An antibody Fv on a YbaK-type domain: which substitutions help the predicted interface?

The surface covered here is a patch of the YbaK/aminoacyl-tRNA synthetase-associated domain-containing protein, the target. Helix residues Y11, E14 and H15 lie on one side, and K151 and F152 on another. Loops carrying G114, Y115, D116 and S153 to I156 fill in the rest. The patch mixes greasy side chains, exposed backbone and charges of both signs: E14, D116 and E148 are negative, K151 positive. The binder is an antibody Fv, numbered sequentially along each chain. Structures and effects alike are computed by a prediction model, and no experiment has confirmed them.

Target sequence: MDNCESKLKKYISEHNIRAEHLRFEKSLHSVQELLRVTGLPLEEITKTIIFTGGDNGERTHEMRQSAVAAMIPAMFRVSASRLKEAVGFDVEIAMPKEALERTGYPVGGMPCFGYDAMLIVDPKVLDREYVYTGGGSEFSIIKMATSEILKFSPIIKRVTGKKSN

Starting binder, the first parent sequence: VH: QVQLQQSGAELARPGASVKLSCKATGYTFTNFQMQWVKQRPGQGMEWIGAIQFQVGYTRYTQKFKGKATLTADKSSSTAFMQLRSLASEDSAVYYCARPSFNVNFNGIAYWGQGTTLTVSS VL: QAVVTQESALTTSPGETVTLTCRSSTGPGGGIRFRNWVQEKPDHLFTGLIGGTSNRFPGVPARFSGSLIGDKAALTITGAQTEDEAIYFCALDYNGLYVFGGGTKLTVL

Computed backbone of the complex, before any changes:
């Protein structure tokens, strides 16, 4: 069992989060591979992209230091300009190592909860009753109700840009 | 500046209903939950529930299900709490409150001034 | 159901460092997260201080800091001032619901 997967499963259990952890034999290293391996509907697949605030000090110190987690449908990219408008400061996508250090979870398995972050959820995520998100590794995903995501009191704002190729 | 301006004191009889209001200024009203807290003298504070305006989601502590109803009017940036079937234990100060930006640690940062409700026969 | 325990009262002096603590009956791993430190001054004046364990809200003086000490959340006031005399509540999140402690009355003499 991957250490990050075990940590996430423990978090789900300890916080009574209504979520189903699903593990696969093959890596789900891309949306295409995830769809091929799982057969799940693309419109239910989400991703969480980690950003950091700039060091220019243009917003409060608290807001600058927090990781920014943008949760969007997997078929889209994050619009950096829309995300800046949503959080009120400049943002930069976190390098994979930095994302791991700040969240405790790897890119390719990033959940939308379980770590210190400002969570922004694109309204398109909430168009479905259930969604799939990162499960702590490239081999796992979580199925959860969108009503469970709302318990974290995320900022709900359009932050999607163009569709991914 | 974030400001939460609550309605004035209420006096009610047992069995009645009351609707308390909370007008928000200084931020985009629909981007945050509004939460509600009850404080009785000597009894501490009880969290009543929260409303998420973008999707109409509400959540209540079990004790307040059926007692409290949370609503909002987006055009006036005003949140409401209706309390029904009033009894003496409903006499308290009621606060609206808004969480901070940090959603994983969305502790209550901004508080209204409170509305005193007195239920007397 | 989780019970949040705080010292009922503490006394300090101006310039001293004081630490208030907050513990859940189920501990930090029992489906809970420490969520909030809140200050109540006379006439029901509530001010949020700390979100989670350590995130100071905008405008809160730097002398207030939050931390996790063992299984307890802690609020430390470094160099207490007379205006810090207040009641301090902690709260935890249990399945998206807030549970408040009974509050600590801090006296600054």
């Amino acid at each position: 069992m991957d250490n990050c997967e075990s940590k996430l499963k423990k978090y789900i259990s300890e916080h009574n989060i209504r979520a189903e952890h699903l593990r696969f034999e093959k890596s789900l290293h891309s949306v295409q591979e995830l769809l091929r391996v799982t057969g799940l509907p693309l419109e239910e697949i989400t991703k969480t992209i980690i950003f950091t605030g700039g060091d220019n000090g243009e917003r409060t110190h608290e807001m600058r230091q927090s990781a920014v987690a943008a949760m969007i449908p997997a078929m889209f990219r994050v619009s950096a300009s829309r995300l800046k408008e949503a959080v009120g400061f400049d943002v930069e996508i976190a390098m994979p190592k930095e994302a791991l250090e700040r969240t405790g979870y790897p890119v390719g398995g990033m959940p939308c909860f379980g770590y210190d972050a400002m969570l922004i959820v694109d309204p398109k995520v909430l168009d479905r009753e259930y969604v799939y998100t990162g499960g702590g590794s490239e081999f796992s995903i979580i199925k959860m109700a969108t009503s469970e995501i709302l318990k974290f009191s995320p900022i709900i704002k359009r932050v999607t840009g163009k569709k991914s190729n | 500046q974030v400001q939460l301006q609550q309605s004035g004191a209420e006096l009610a009889r047992p069995g009645a209903s009351v609707k308390l209001s909370c007008k928000a200024t200084g931020y985009t009203f629909t981007n945050f939950q509004m939460q509600w807290v009850k404080q009785r003298p000597g009894q501490g504070m009880e969290w009543i529930g929260a409303i998420q305006f973008q999707v109409g989601y509400t959540r209540y502590t079990q004790k307040f299900k059926g007692k409290a109803t949370l609503t909002a009017d987006k055009s006036s940036s005003t949140a409401f709490m209706q309390l029904r079937s009033l009894a003496s234990e409903d006499s308290a100060v009621y606060y609206c409150a808004r969480p901070s930006f940090n959603v994983n640690f969305n502790g209550i940062a901004y508080w209204g001034q409170g509305t005193t409700l007195t239920v007397s026969s | 159901q989780a019970v949040v325990t705080q010292e009922s009262a503490l006394t300090t002096s101006p310039g001293e460092t004081v630490t208030l603590t907050c513990r859940s009956s189920t501990g930090p791993g029992g489906g809970i997260r420490f969520r909030n430190w809140v200050q109540e001054k006379p006439d029901h004046l509530f001010t949020g201080l700390i979100g989670g364990t350590s995130n100071r809200f905008p405008g809160v003086p730097a002398r207030f800091s939050g931390s996790l000490i063992g299984d307890k959340a802690a609020l430390t006031i470094t160099g207490a001032q007379t205006e810090d005399e207040a009641i301090y509540f902690c709260a935890l999140d249990y399945n998206g619901l807030y549970v408040f402690g009974g509050g600590t009355k801090l006296t600054v003499l």

At the start, heavy-chain Q33 and N106 hydrogen-bond to target S153, heavy-chain F101 packs against M63, M118 and I155, and light-chain R33 rests on H15. Each variant below is compared with the parent sequence of the moment.

Q: What is the impact of heavy-chain Y57F/N102Y/F105Y with light-chain N95F on binding strength? In the parent sequence, Y57 (CDR-H2) packs on target L150, N102 (CDR-H3) hydrogen-bonds to D116, F105 (CDR-H3) packs on D116, and N95 (CDR-L3) only grazes N16 and K151.

A: Binding strength is predicted to decrease, so the parent sequence stays. The model cannot place the new side chains reliably. One plausible factor is N102Y, which swaps a small polar partner of D116 for a bulky ring, but the four substitutions are not separated.

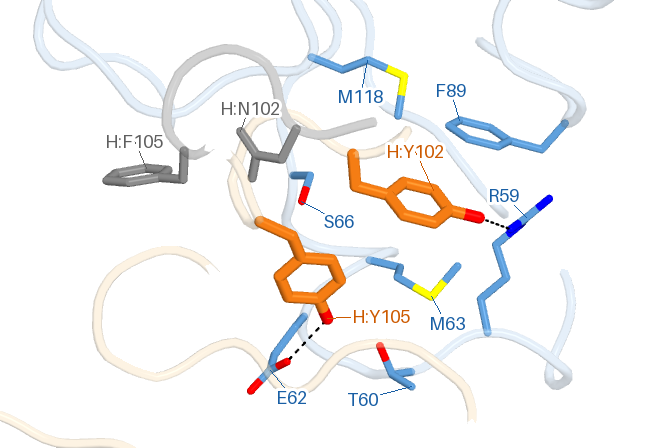
Heavy-chain N102Y and F105Y, with the old side chains in gray, the new ones in orange and target residues including E62, M63 and M118 in blue. Dashes in these pictures mark polar contacts in a single prediction; a bond that most other predictions lack is treated as absent in the text.

Q: I'm worried heavy-chain Q52E/V103G with light-chain F34Y/N55R might wreck binding. Should I be? Q52 (CDR-H2) hydrogen-bonds to the backbone of P154 and packs on I156, and V103 (CDR-H3) packs on L119. F34 (CDR-L1) has no steady contact, and N55 (CDR-L2) is only just within reach of D116.

A: No, the variant is predicted to enhance binding greatly, and it becomes the parent sequence. The pose shifts. E52 loses its contacts, while G103 pairs backbone to backbone with F152. Y34 hydrogen-bonds to Y11 and packs on Y11, H15 and F152, and R55 forms a salt bridge with D116. Opposite charges at that last pair probably help, though the gain belongs to the set.

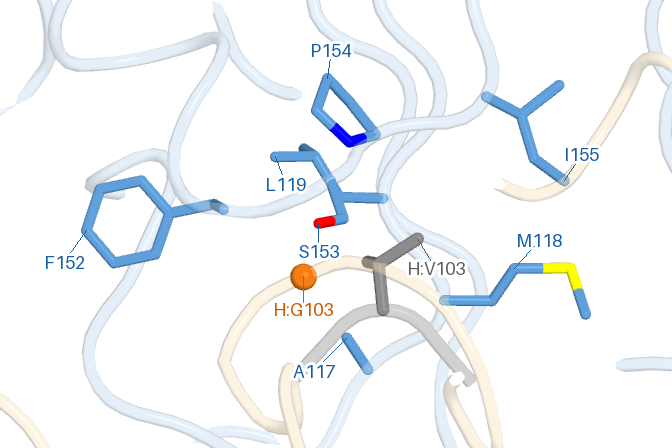
Heavy-chain V103G near target residues L119, F152 and S153.

Q: Does heavy-chain N102V with light-chain R33T/Y34M/N95R raise, lower or preserve binding to the target? N102 now hydrogen-bonds to the backbone of S153 and packs on S153, P154 and I155. R33 (CDR-L1) hydrogen-bonds to the backbone of K151 and packs on it, Y34 holds Y11, H15 and F152, and N95 hydrogen-bonds to K151.

A: It is predicted to lower it by a wide margin, and the parent sequence is kept. None of the four replacements settles into a trustworthy position. Valine's side chain cannot hydrogen-bond as asparagine's does, which may contribute.

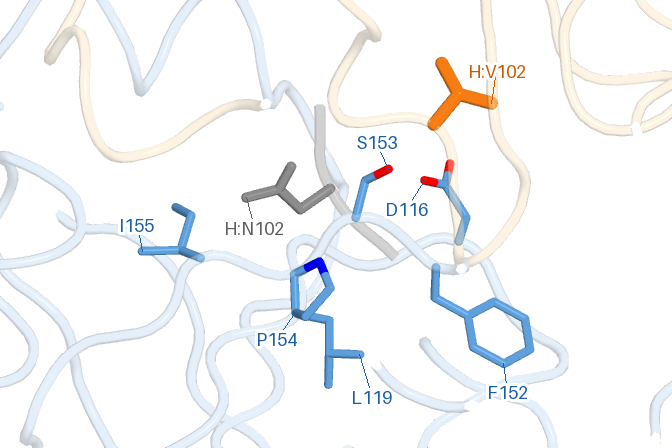
Heavy-chain N102V, laid onto the earlier design's pose, near target residues S153, P154 and I155.

Q: Real talk, is heavy-chain Q33H/Q54N with light-chain R33Y bad news for binding? Heavy-chain Q33 (CDR-H1) hydrogen-bonds to S153, Q54 (CDR-H2) hydrogen-bonds to the backbone of I156 and packs on it, and light-chain R33 still holds K151.

A: Yes, binding is predicted to suffer badly, and the parent sequence stands. The new contacts are too uncertain to read. Asparagine is shorter than glutamine, so position 54 may reach I156 less well.

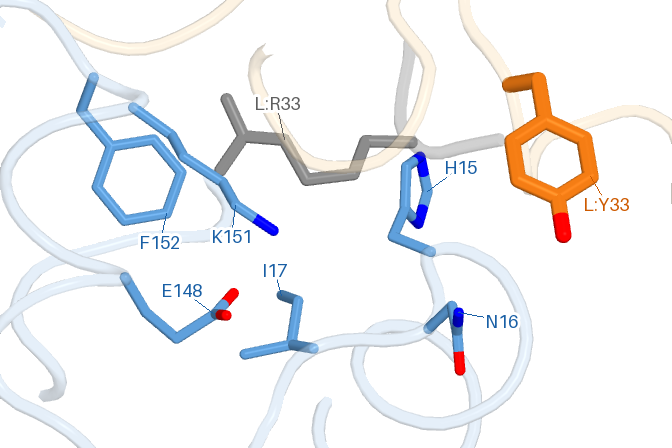
Light-chain R33Y near target residues H15, K151 and F152.

Q: How do heavy-chain T30Y/Q33H/N102Y and light-chain I32N affect binding strength together? T30 (CDR-H1) has no steady contact, Q33 hydrogen-bonds to S153, N102 holds the S153 to I155 stretch, and the backbone of I32 (CDR-L1) hydrogen-bonds to N16.

A: Binding strength is expected to fall sharply, leaving the parent sequence in place. The predicted placement is unreliable at all four positions. A large ring where N102 sat may again fit poorly, but that is only one of four changes.

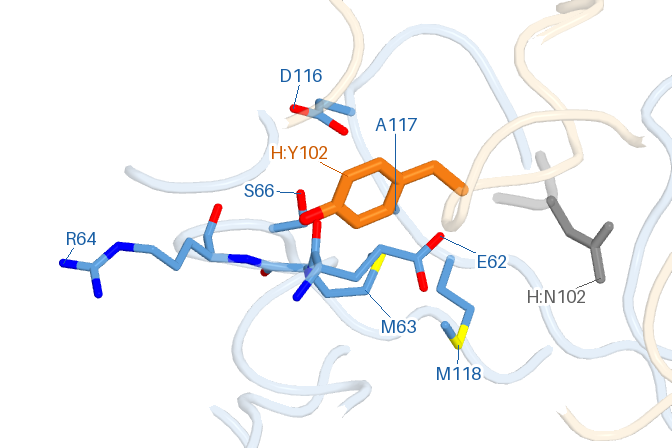
Heavy-chain N102Y, laid onto the earlier design's pose, near target residues M63, D116 and M118.

Q: Might heavy-chain F105Y/N106H spoil binding? F105 packs on Y115 and D116, while N106 (CDR-H3) hydrogen-bonds to S153 and to the backbone of K151.

A: Yes, binding is predicted to worsen greatly, and the parent sequence is unchanged. Neither new side chain is placed with confidence. Histidine is bulkier than asparagine and may not keep both hydrogen bonds.

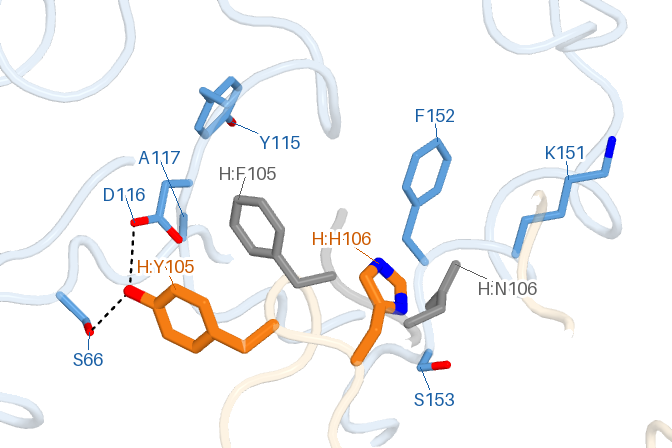
Heavy-chain F105Y and N106H near target residues Y115, D116, K151 and S153.

Q: Would you say heavy-chain F32N with light-chain T53K/N95D raises, lowers or preserves binding? F32 (CDR-H1) has no steady contact, T53 (CDR-L2) is marginal to H15, and N95 hydrogen-bonds to K151.

A: Lowers it, by a large predicted step, so the parent sequence remains. The pose moves, and heavy-chain Q54 loses its hydrogen bond to the backbone of I156. N32 has only faint contact with I155 and I156, and K53 has none that lasts. D95 does gain a salt bridge with K151, but it also sits near E148, and that like charge may offset the benefit.

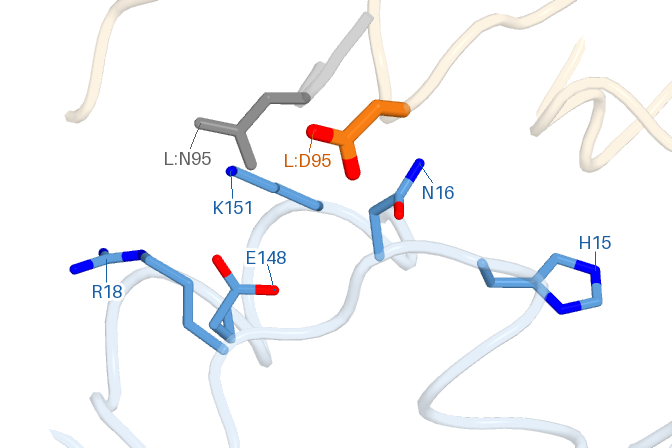
Light-chain N95D near target residues N16, E148 and K151.

Q: Is heavy-chain G103E with light-chain G29Y/G31D bad news? G103 pairs through its backbone with F152, and G29 and G31 (both CDR-L1) lie at the fringe of N16.

A: Yes, binding is predicted to drop steeply, and the parent sequence holds. The pose shifts and the backbone pairing with F152 goes. D31 gains a salt bridge with target R18, and Y29 still has only slight contact with N16. E103 lands close to D116, where two negative charges probably repel.

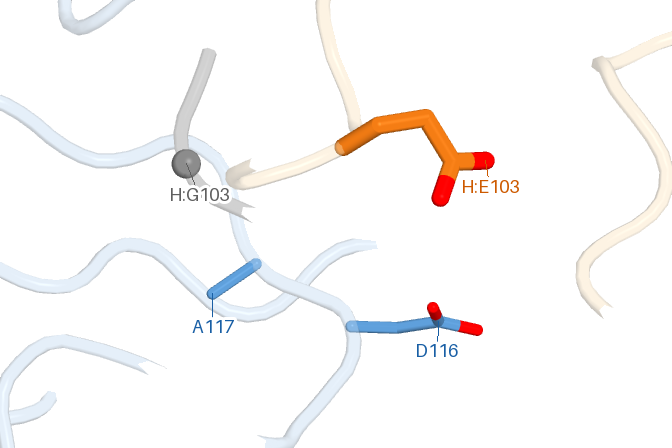
Heavy-chain G103E near target residues D116 and A117, with the old binder laid onto the new pose.

Q: What do heavy-chain F101L/Y110I and light-chain R33S/P58F do to binding strength? F101 (CDR-H3) packs on M63 and A117, Y110 (CDR-H3) is peripheral to E62, R33 holds K151, and P58 (CDR-L2) packs on E62.

A: They are predicted to decrease it heavily, and the parent sequence carries on. No dependable contacts can be read for the replacements. Leucine lacks phenylalanine's flat ring, which may weaken the packing at position 101.

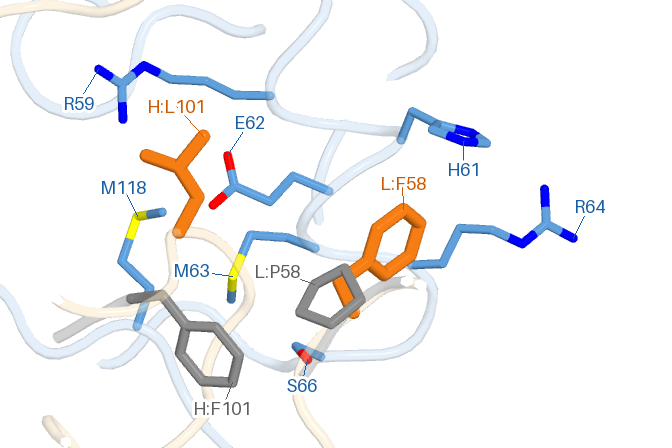
Heavy-chain F101L and light-chain P58F, laid onto the earlier design's pose, near target residues E62, M63 and M118.

Q: Should I fear for binding with heavy-chain R59Y/N104Q and light-chain I32S? R59 (CDR-H2) has no steady contact, N104 (CDR-H3) hydrogen-bonds to Y11 and to the backbone of G114 and Y115, and the backbone of I32 hydrogen-bonds to N16.

A: No, this variant should enhance binding, according to the prediction, and it is the new parent sequence. Y59 packs on K151. Q104 keeps the hydrogen bonds and adds packing on F113 and F152, while S32 has light contact with E14 and H15. The pose shifts, and light-chain R33 lets go of K151. A likely contributor is tyrosine packing on K151 without bringing a second positive charge.

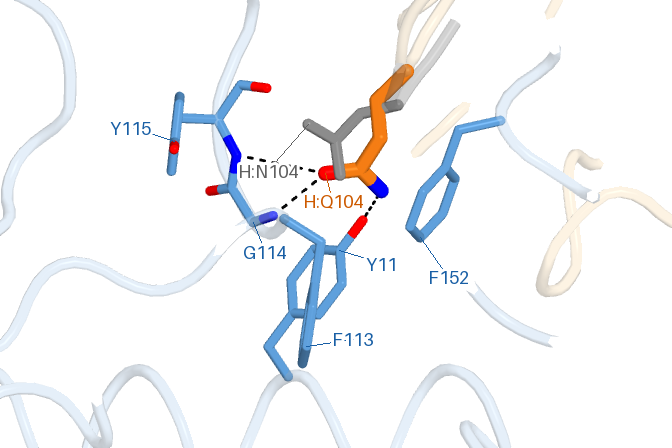
Heavy-chain N104Q near target residues Y11, F113, G114, Y115 and F152.

Q: Does light-chain G31T/R33P raise, lower or preserve binding? In the current pose, G31 has a faint contact with E14 and R33 a faint one with H15.

A: It is predicted to raise it, and this variant becomes the parent sequence. T31 makes only slight contact with H15 and P33 none that is steady, while light-chain Y94 stops packing on N16. The contacts do not explain the gain.

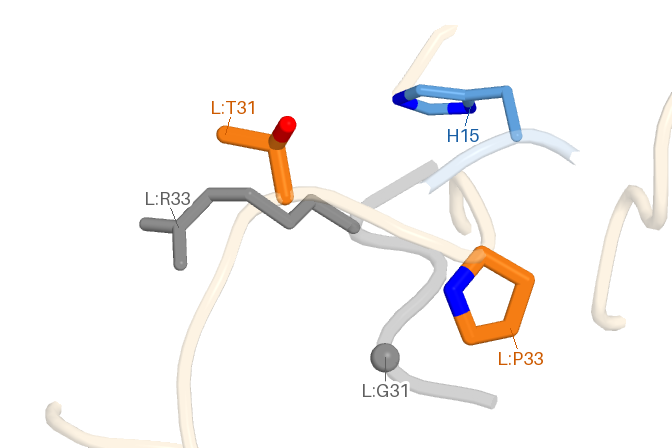
Light-chain G31T and R33P near target residue H15, with the old binder laid onto the new pose.

Q: Is heavy-chain Q104H/F105Y trouble? Q104 hydrogen-bonds to Y11 and to the backbone of G114 and packs on F152, and F105 packs on Y115 and D116.

A: Yes, binding is predicted to suffer severely, and the parent sequence stays. Y105 keeps the same neighbors. H104 packs on F113, Y115 and F152 and bonds to the backbone of C112 and Y115, but its hydrogen bond to Y11 is gone. That loss may matter, although the contact list as a whole does not look poorer.

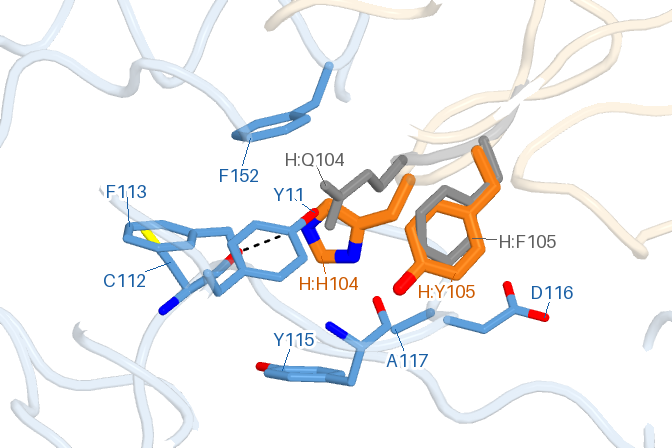
Heavy-chain Q104H and F105Y near target residues Y11, F113, Y115, D116 and F152.

Q: What is the effect on binding strength of heavy-chain F101Y with light-chain R55G/N95F? F101 is now at the margin of D116, R55 forms the salt bridge with D116, and N95 hydrogen-bonds to E148 and to the backbone of N16.

A: A large decrease is predicted, and the parent sequence is retained. The modelled side chains are not placed reliably. Glycine has no charge to offer D116, a likely part of the loss.

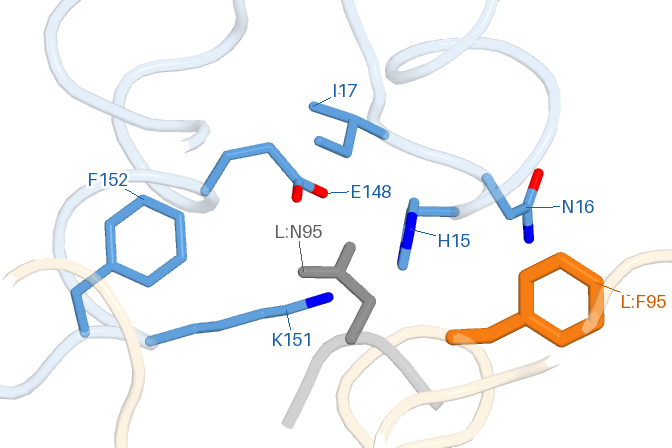
Light-chain N95F, laid onto the earlier design's pose, near target residues N16, E148 and K151.

Q: Could heavy-chain N31L/Q54M with light-chain R55F/R56N harm binding? N31 (CDR-H1) lightly meets S153 and P154, Q54 bonds to the backbone of I156 and packs on it, R55 pairs with D116, and R56 (CDR-L2) has no steady contact.

A: Yes, it is expected to worsen binding greatly, so the parent sequence is kept. The new arrangement is too uncertain to interpret. Phenylalanine cannot replace arginine's charge opposite D116, which may be one cause.

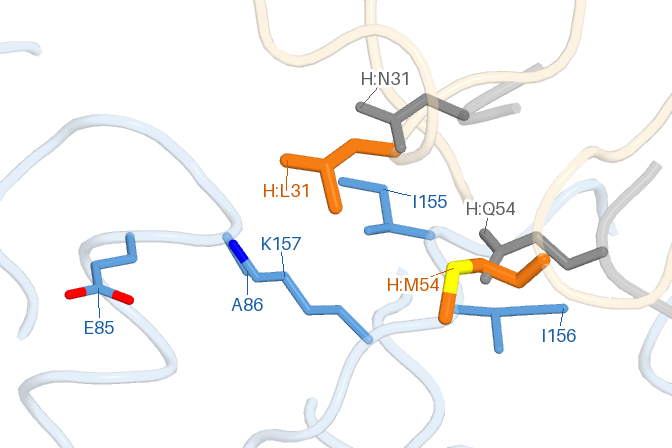
Heavy-chain N31L and Q54M near target residues I155, I156 and K157.

Q: Does heavy-chain V55I/Y59L/F101D raise, lower or preserve binding? V55 (CDR-H2) packs on L150, Y59 packs on K151, and F101 has marginal contact with D116.

A: It is predicted to lower it substantially, and the parent sequence is not replaced. L59 still packs on K151, and D101 gains a salt bridge with target R59. I55, however, has only weak contact with L126, L150 and I156, and hydrogen bonds from heavy-chain N102 and N106 disappear. An acidic side chain near D116 may be unfavorable.

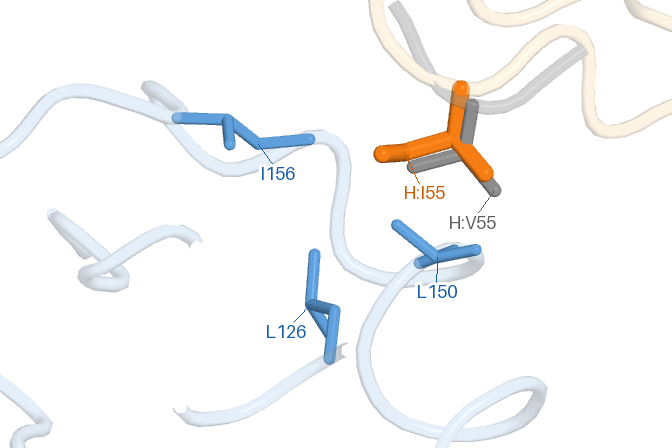
Heavy-chain V55I near target residues L126, L150 and I156.

The best design overall is therefore the parent sequence that gained light-chain G31T/R33P, and it is predicted to bind far better than the starting binder.

Final sequence: VH: QVQLQQSGAELARPGASVKLSCKATGYTFTNFQMQWVKQRPGQGMEWIGAIEFQVGYTYYTQKFKGKATLTADKSSSTAFMQLRSLASEDSAVYYCARPSFNGQFNGIAYWGQGTTLTVSS VL: QAVVTQESALTTSPGETVTLTCRSSTGPGGTSPYRNWVQEKPDHLFTGLIGGTSRRFPGVPARFSGSLIGDKAALTITGAQTEDEAIYFCALDYNGLYVFGGGTKLTVL

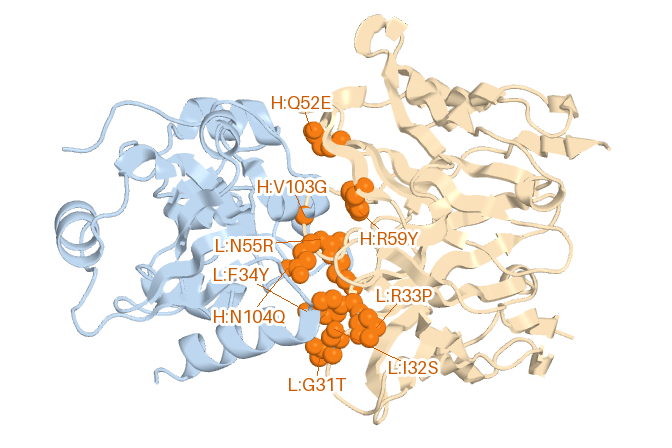
The whole final complex, with the target in pale blue, the binder in pale orange and the side chains that differ from the start as orange spheres.

What does this target want from a binder? No substitution was tested alone, so these are leanings in the predictions, not proven rules. They favor a positive side chain at light-chain 55, where arginine meets D116; glycine and phenylalanine there both appear in losing variants. They favor tyrosine at light-chain 34, which reaches Y11 and H15, and glutamine at heavy-chain 104, which bonds to Y11 and packs on F152.

Along the S153 to I156 loop, the predictions favor keeping polar side chains: heavy-chain Q33, Q54 and N102. Histidine at 33, asparagine or methionine at 54, and valine or tyrosine at 102 all come with losses. Glycine at heavy-chain 103 lets the backbone pair with F152, and heavy-chain F105 does better left alone, since tyrosine there loses in every set that includes it. Heavy-chain F101 also resists change, with leucine, tyrosine and aspartate all in losing variants, even though its own final contacts are slight.

Near K151, tyrosine at heavy-chain 59 is favored over arginine. Light-chain N95 sits between E148 and K151, and neutral, polar asparagine suits that mixed setting better than aspartate, arginine or phenylalanine. Light-chain 33 depends on its surroundings: threonine, tyrosine and serine lose while arginine still holds K151, yet proline is accepted once that contact has gone. Above all, avoid adding negative charge beside D116 or E148, and do not count on a new salt bridge to make up for lost hydrogen bonds and packing elsewhere.